Scientist: The target is a DUF6355 family natural product biosynthesis protein from Allokutzneria: MRSSLKAAVTIATAVAAGAILTTTASAAPQSLSADLPYPCGHHTNNGSAYYGHCGPTDIRIRADYVSGGYTHYCVRANSNSFVGPTSVIRWSQYVDTNVSPQCHWLNPLR

The starting nanobody, numbered sequentially along its chain, is: QVQLQESGGGLVQAGGSLRLSCAASGSTSGIDFMGWYRQAPGKQREFVAISDLELGFYAGSVKGRFTISRDNAKNTVYLQMNSLEPEDTAVYYCNVYKGPTQYWGQGTQVTVSA

The two are predicted to dock like this:
Amino acid sequence: MRSSLKAAVTIATAVAAGAILTTTASAAPQSLSADLPYPCGHHTNNGSAYYGHCGPTDIRIRADYVSGGYTHYCVRANSNSFVGPTSVIRWSQYVDTNVSPQCHWLNPLR
Amino acid sequence: QVQLQESGGGLVQAGGSLRLSCAASGSTSGIDFMGWYRQAPGKQREFVAISDLELGFYAGSVKGRFTISRDNAKNTVYLQMNSLEPEDTAVYYCNVYKGPTQYWGQGTQVTVSA
């Protein structure tokens, strides 16, 4: 039986509203905005790395390996995609809009 | 549901070799990553090796000694463990990612005697 950790309800709304905006948004910080169903940019949960794409166009991202080096993926507009295990993926970030059918497309979560 | 069946563990002398296998069955379409973690007594579970469809990735402590490979048609991952050291003694767990969802085997014991 997994213990249900109590949510710190009192913190969520005030802190999220105040902290989120950044000047350069190629990968947004962890967002607590109620407008988005997922954080924009690279985020992790339970050993999995994701890229939340909050923009209206398909894009290319770079995923950096923990071991060094990197690869590229394409993600659909307005999607949240699993990138890989955190044992493999250290980070991911926006590159550009140069997508193609031959790109390695990530499947959106749904 | 994905079910994982591990095999190949056992007792071996230092310098020896073992080959672990893990076969996935059930709803296996969409498996992205297959790999291995290990847990020695009194320690946290630690990453050993993982493979996507093409490449293998290794913890520093095993690089050069262990080789991960997959038979994607059989949904099976292998861990060839060479030049085994007593520090490699642990329960080895198969781990599979189907998207972000993880599945774990029950573990197989590897014991390396000095």
């Amino acid at each position: 039986m997994r213990s249900s950790l109590k949510a710190a309800v009192t913190i969520a709304t005030a802190v999220a509203a105040g902290a989120i905006l950044t000047t350069t948004a190629s990968a947004a910080p962890q967002s607590l905005s109620a407008d988005l169903p997922y954080p924009c940019g690279h985020h992790t949960n339970n050993g999995s790395a994701y890229y939340g794409h909050c923009g209206p166009t398909d894009i290319r991202i770079r995923a950096d390996y923990v071991s060094g080096g990197y690869t590229h993926y394409c993600v659909r507009a307005n999607s949240n995609s699993f990138v890989g295990p955190t044992s493999v993926i250290r980070w991911s970030q926006y590159v550009d809009t140069n997508v193609s059918p031959q790109c390695h497309w990530l499947n959106p979560l749904r | 549901q994905v079910q994982l069946q591990e095999s190949g563990g056992g007792l071996v002398q230092a310098g020896g070799s073992l080959r672990l296998s893990c076969a996935a069955s059930g709803s296996t379409s969409g498996i992205d990553f297959m790999g291995w973690y290990r847990q020695a007594p009194g320690k946290q579970r630690e990453f050993v090796a993982i493979s996507d469809l093409e490449l293998g990735f290794y913890a520093g402590s095993v690089k050069g000694r262990f080789t991960i490979s997959r038979d994607n048609a059989k949904n099976t991952v292998y861990l060839q463990m060479n030049s085994l050291e007593p520090e490699d003694t642990a329960v080895y767990y198969c781990n599979v990612y189907k998207g972000p969802t993880q599945y774990w085997g029950q573990g197989t014991q590897v014991t390396v005697s000095a």

Colleague: All structures and binding changes here are computed predictions, with nothing measured in the lab.

Scientist: The first trial is L to F at binder position 55. Does it bind less or more avidly?

Colleague: About equally avidly, by prediction. L55 in CDR2 only grazes target Y65, and phenylalanine finds no lasting contact, so the parent sequence stays.

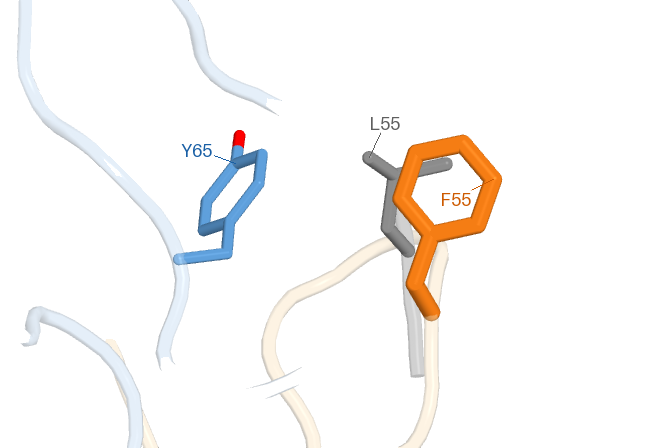
L to F at 55 near target Y65, with the old side chain gray, the new one orange and target residues blue. Dashes in these pictures mark polar contacts in a single prediction; some don't hold up in repeat predictions, and the text doesn't count them.

Scientist: Would G to A at position 99 mature affinity?

Colleague: No, it sharply erodes predicted affinity. G99 in CDR3 just brushes target F82, yet with alanine the binder cannot be placed reliably. The loop may need glycine's small size or backbone freedom.

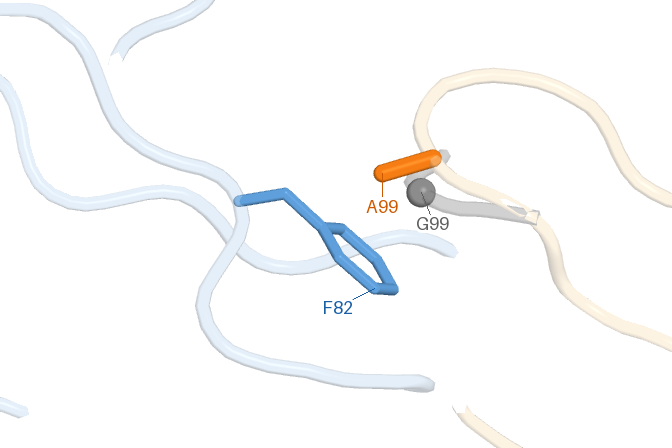
G to A at 99, overlaid on the parent's pose near target F82.

Scientist: Does F to T at position 33 gain or lose affinity?

Colleague: It loses a great deal of predicted affinity. F33 in CDR1 rests against target F82, G84, P85 and V88, whereas the threonine variant has no dependable binding arrangement. A small polar side chain probably cannot cover this largely nonpolar patch.

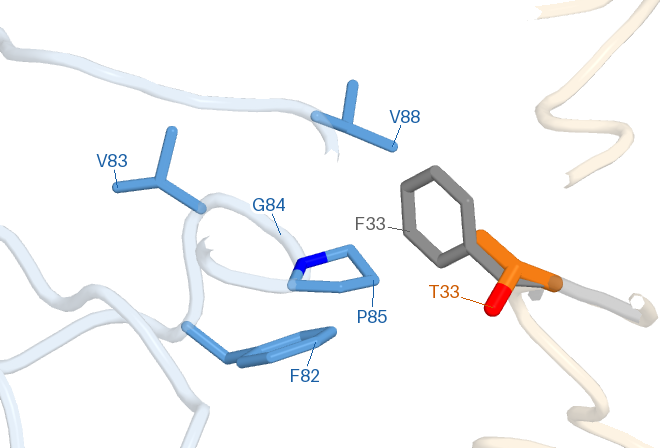
F to T at 33, overlaid on the parent's pose beside target F82, G84, P85 and V88.

Scientist: Take L to I at 55, Y to R at 97 and P to E at 100 together. Less or more avid?

Colleague: Far less avid in the prediction, with no clear placement. In the parent's CDR3, Y97 hydrogen-bonds to the target's G47 backbone and lies against its F82 and P85, while P100 meets target Y50, F82 and L109. L55 is marginal. Charges may suit that hydrophobic surface poorly, but no single mutation can be blamed.

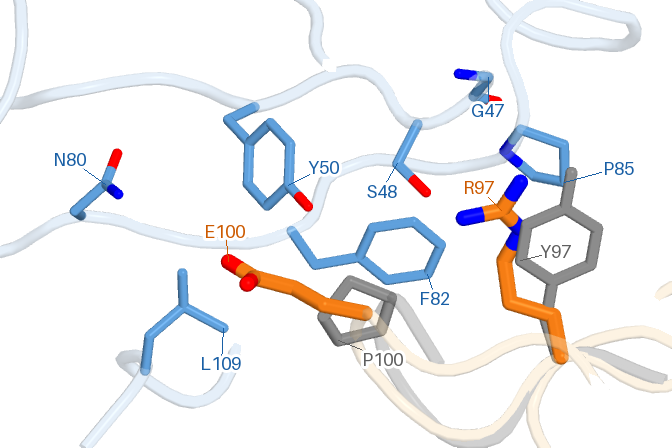
Y to R at 97 and P to E at 100, overlaid on the parent's pose near target G47, Y50, F82, P85 and L109.

Scientist: Is F to I at position 57 affinity-maturing?

Colleague: No, modelled affinity falls. F57 in CDR2 leans on target Y65 and V88, and isoleucine leaves the binder's position uncertain. Both are hydrophobic, so the flat ring may be what matters.

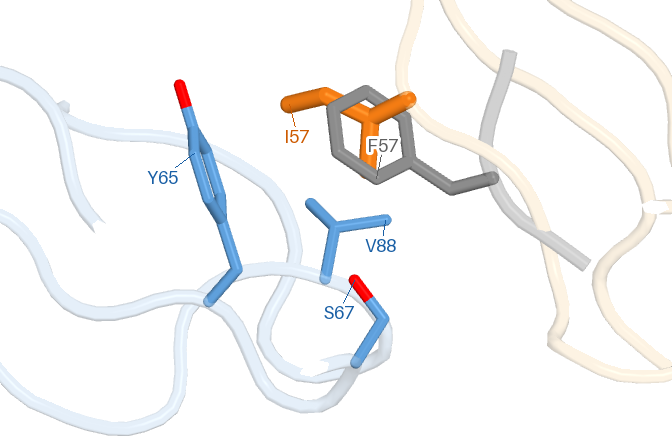
F to I at 57 beside target Y65 and V88.

Scientist: Is affinity gained or lost with F to Y at position 33?

Colleague: Neither; predicted affinity is about conserved. Tyrosine keeps the contacts with target F82, G84, P85 and V88, and its hydroxyl brings no evident benefit. The parent sequence is still the starting one.

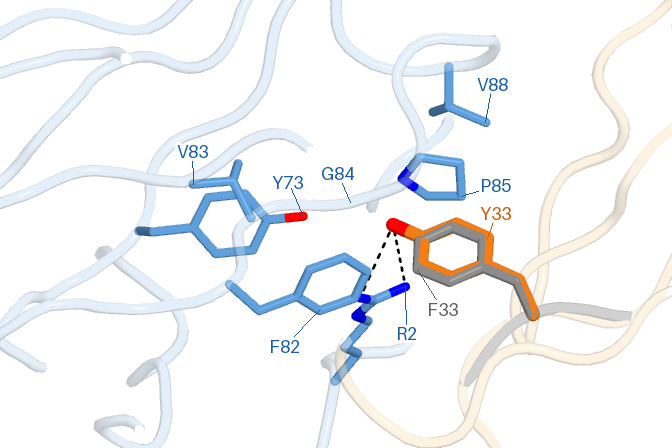
F to Y at 33 beside target F82, G84, P85 and V88, with the parent overlaid on the variant's pose.

Scientist: How avidly does G to V at position 99 bind, compared with the parent?

Colleague: Far less avidly, as modelled. Glycine's light touch on target F82 gives way to an unresolved binding arrangement. As with alanine, crowding or backbone strain could be responsible.

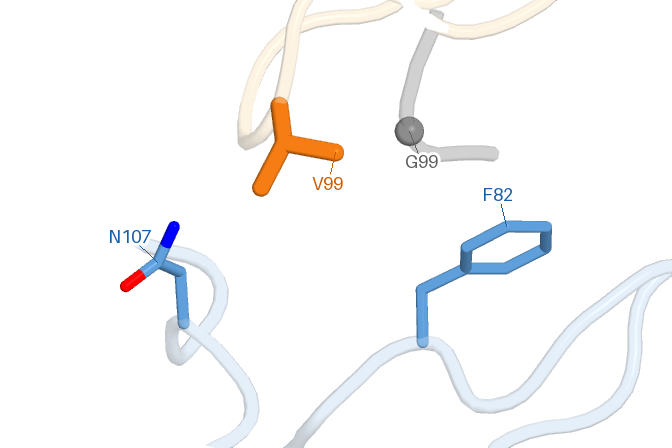
G to V at 99 near target F82 and N107.

Scientist: Would I to V at position 50 count as maturation?

Colleague: No, it erodes predicted affinity. The binder's I50 in CDR2 sits against target P85, and with valine no trustworthy placement emerges. Removing just one carbon may loosen that fit.

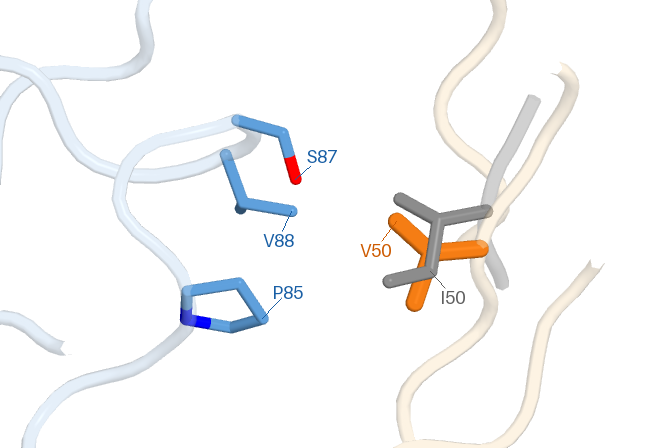
I to V at 50 near target P85, S87 and V88.

Scientist: Does F to W at position 33 gain or lose affinity?

Colleague: It gains greatly in predicted affinity and becomes the parent sequence. Tryptophan meets the same target residues, F82, G84, P85 and V88, so new partners don't explain it. Its broader double ring may cover them more fully than phenylalanine or tyrosine can.

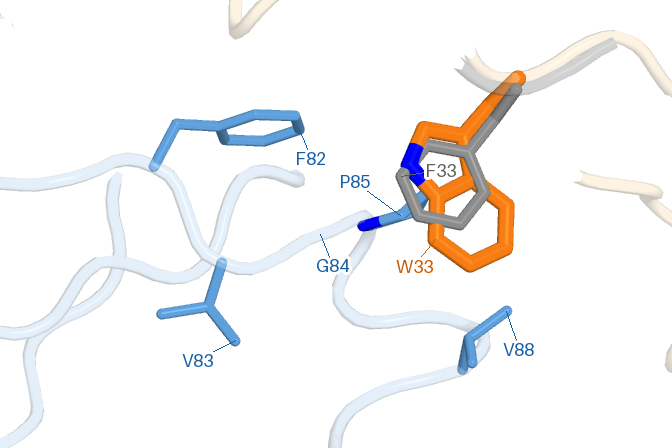
F to W at 33 beside target F82, G84, P85 and V88.

Scientist: On this parent, is L to F at position 55 less or more avid?

Colleague: About equally avid, by prediction, so it is not kept. Phenylalanine reaches target Y65, where leucine has no stable contact. Binder W33 adds a hydrogen bond to the target's V83 backbone and contact with its I89, and binder D52 bonds to Y65. However, binder F47 leaves target S87, and binder Y97 and Q102 lose their bonds to the target backbone. These changes may cancel out.

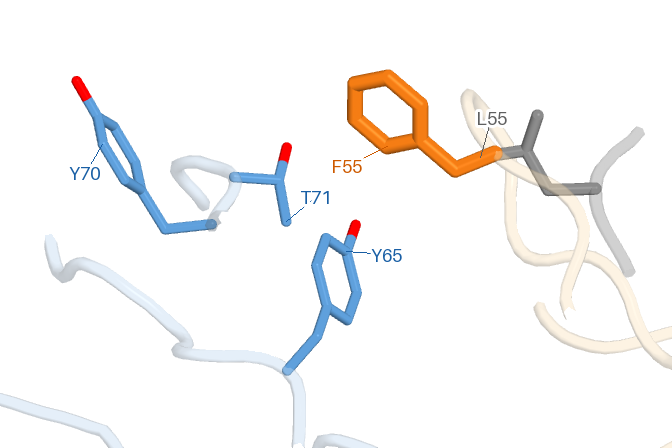
L to F at 55 near target Y65, Y70 and T71.

Scientist: Would D to Q at 52, F to H at 57 and Y to W at 97 together mature affinity?

Colleague: Yes, predicted affinity rises, and all three enter the parent sequence. In CDR2, D52 has no regular partner, while the longer, neutral Q52 lies against target Y73 and hydrogen-bonds to it. H57 keeps a ring on target Y65 and V88. W97 stays on target F82 and P85, without tyrosine's bond to G47.

Elsewhere, binder W33 gains the V83 backbone bond and I89 contact, binder L53 reaches target H104, and binder Q102 loses its bond to target N46. The credit cannot be divided among the mutations.

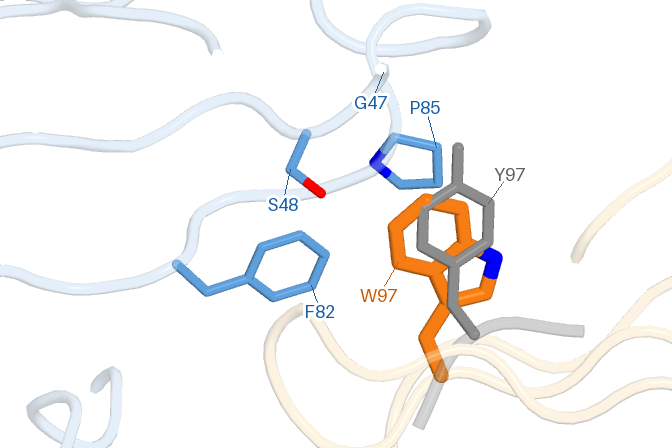
Y to W at 97 near target G47, S48, F82 and P85.

Scientist: Is affinity gained or lost with S to F at position 29?

Colleague: Gained, in the prediction, so F29 is carried forward. Neither residue at this CDR1 position holds a contact with the target. However, binder I31 now settles against target Y73 and L106, while binder L55 comes away from target Y65. The effect may be indirect, through the loop's shape.

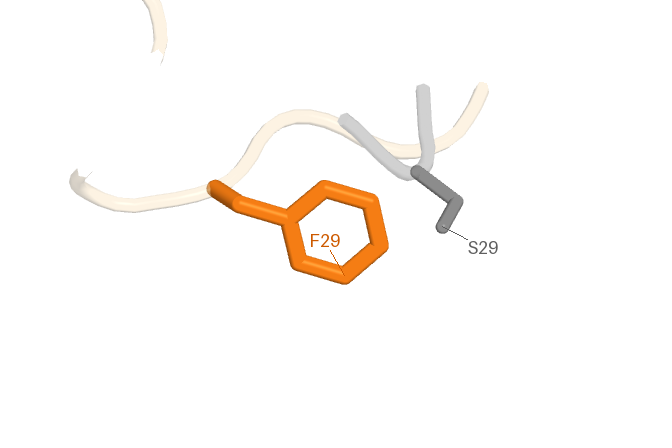
S to F at 29, with the parent overlaid on the variant's pose and no target residue close enough to draw.

Scientist: Does L to K at position 53 bind less or more avidly?

Colleague: Less avidly, as computed. Both side chains in this CDR2 position touch target H104, and binder L55 even regains target Y65, so the contacts don't account for the drop. Lysine's charge may be less welcome there.

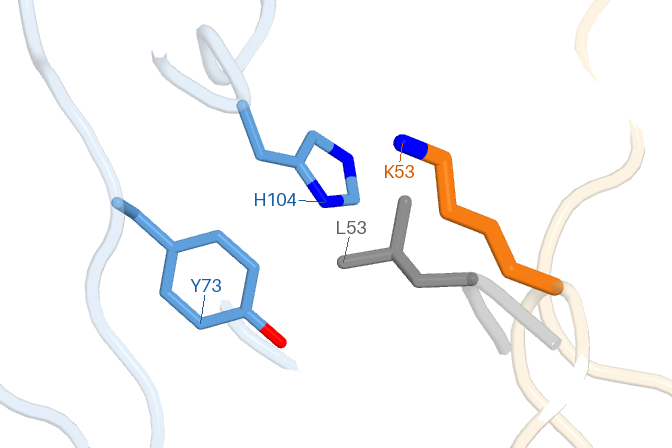
L to K at 53 near target Y73 and H104.

Scientist: Would W to H at 33, Q to I at 52 and L to T at 53 be a maturing combination?

Colleague: No, predicted affinity drops steeply, and the binder shifts. H33 keeps the bond to the target's V83 backbone and touches its F82, but gives up G84, P85, V88 and I89. I52 meets target Y73 and I89 without glutamine's hydrogen bond, and T53 trades target H104 for Y73.

Binder D32 gains a bond to target N107, and binder I50 meets target P85 and V88, but binder I31 loses both its partners and P100 leaves target Y50. The smaller ring at 33 is a plausible cause, though it isn't isolated.

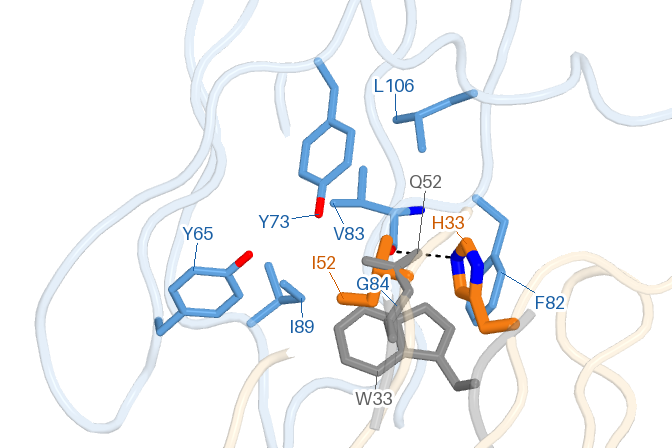
W to H at 33 and Q to I at 52 near target Y73, F82, V83 and I89.

Scientist: Does G to N at position 99 gain or lose affinity?

Colleague: It loses predicted affinity. Glycine merely skims target F82, and asparagine makes a hydrogen bond to the target's N107 backbone. That apparently fails to offset the cost of replacing glycine, which alanine and valine also suggest.

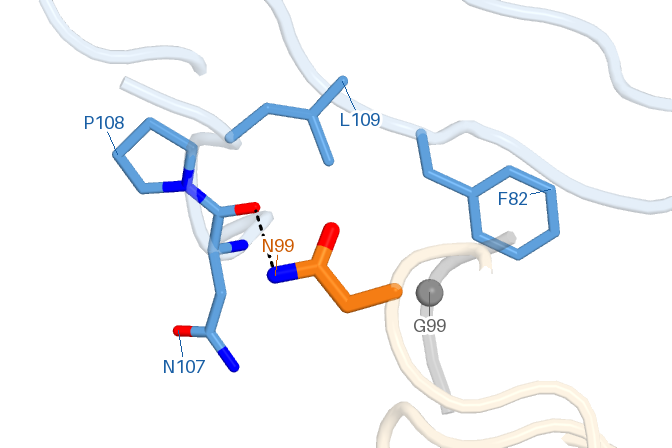
G to N at 99 near target F82, N107, P108 and L109.

Scientist: With D to L at 32, W to F at 33 and E to V at 54, is binding less or more avid?

Colleague: Far less avid, by prediction. Positions 32 and 54 make no sustained contact before or after. F33 touches target F82, G84, P85 and V88, but lacks tryptophan's V83 bond and I89 contact. Binder I31 loses target Y73 and L106, and Q52 no longer rests against Y73, though binder L55 and W97 pick up target Y65 and G47, respectively. The result fits the earlier advantage of tryptophan, but the other mutations may contribute.

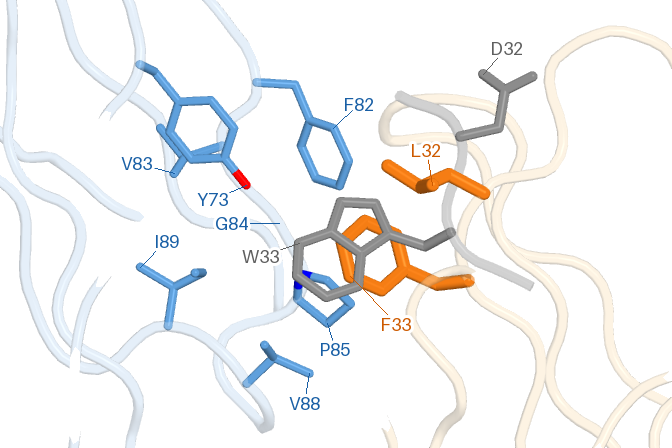
D to L at 32 and W to F at 33 near target Y73, F82, V83, P85 and I89.

Scientist: Which design comes out best overall?

Colleague: The one carrying F29, W33, Q52, H57 and W97, with a confidently modelled interface and far better predicted binding than the start: QVQLQESGGGLVQAGGSLRLSCAASGSTFGIDWMGWYRQAPGKQREFVAISQLELGHYAGSVKGRFTISRDNAKNTVYLQMNSLEPEDTAVYYCNVWKGPTQYWGQGTQVTVSA

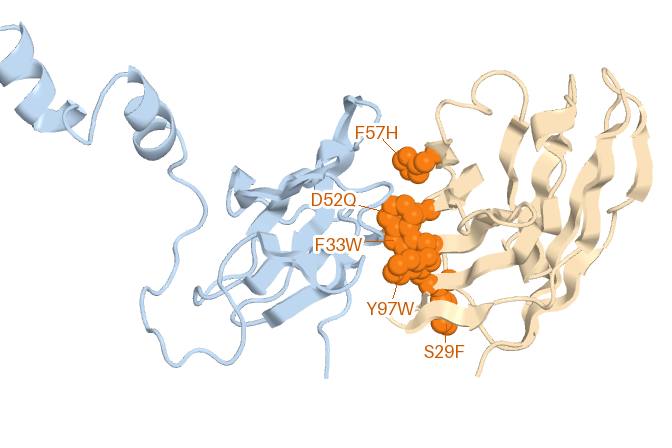
The final complex, with the target pale blue, the binder pale orange and side chains that differ from the start as orange spheres.

Scientist: What does this target want from a binder?

Colleague: The predictions favor broad rings over the target's stretch from F82 to I89. Tryptophan at binder position 33 has the clearest support, covering G84, P85, V88 and I89 and bonding to the V83 backbone. Binder W97 and P100 cover target F82, with W97 also on P85 and P100 on Y50 and L109. Framework F47 lies against target S87 and V88.

Around that core, they favor a ring at 57 against target Y65 and V88, and hydrophobic I31 and L53 against target Y73, L106 and H104. Binder Q52 supplies a hydrogen bond to Y73, though it, H57 and W97 are supported only as a group. Phenylalanine at 29 seems to help indirectly, while at 55 it makes little difference.

They argue against replacing G99, shrinking W33 or I50, and putting isoleucine at 57 or lysine at 53. More tentatively, they disfavor charges at 97 and 100.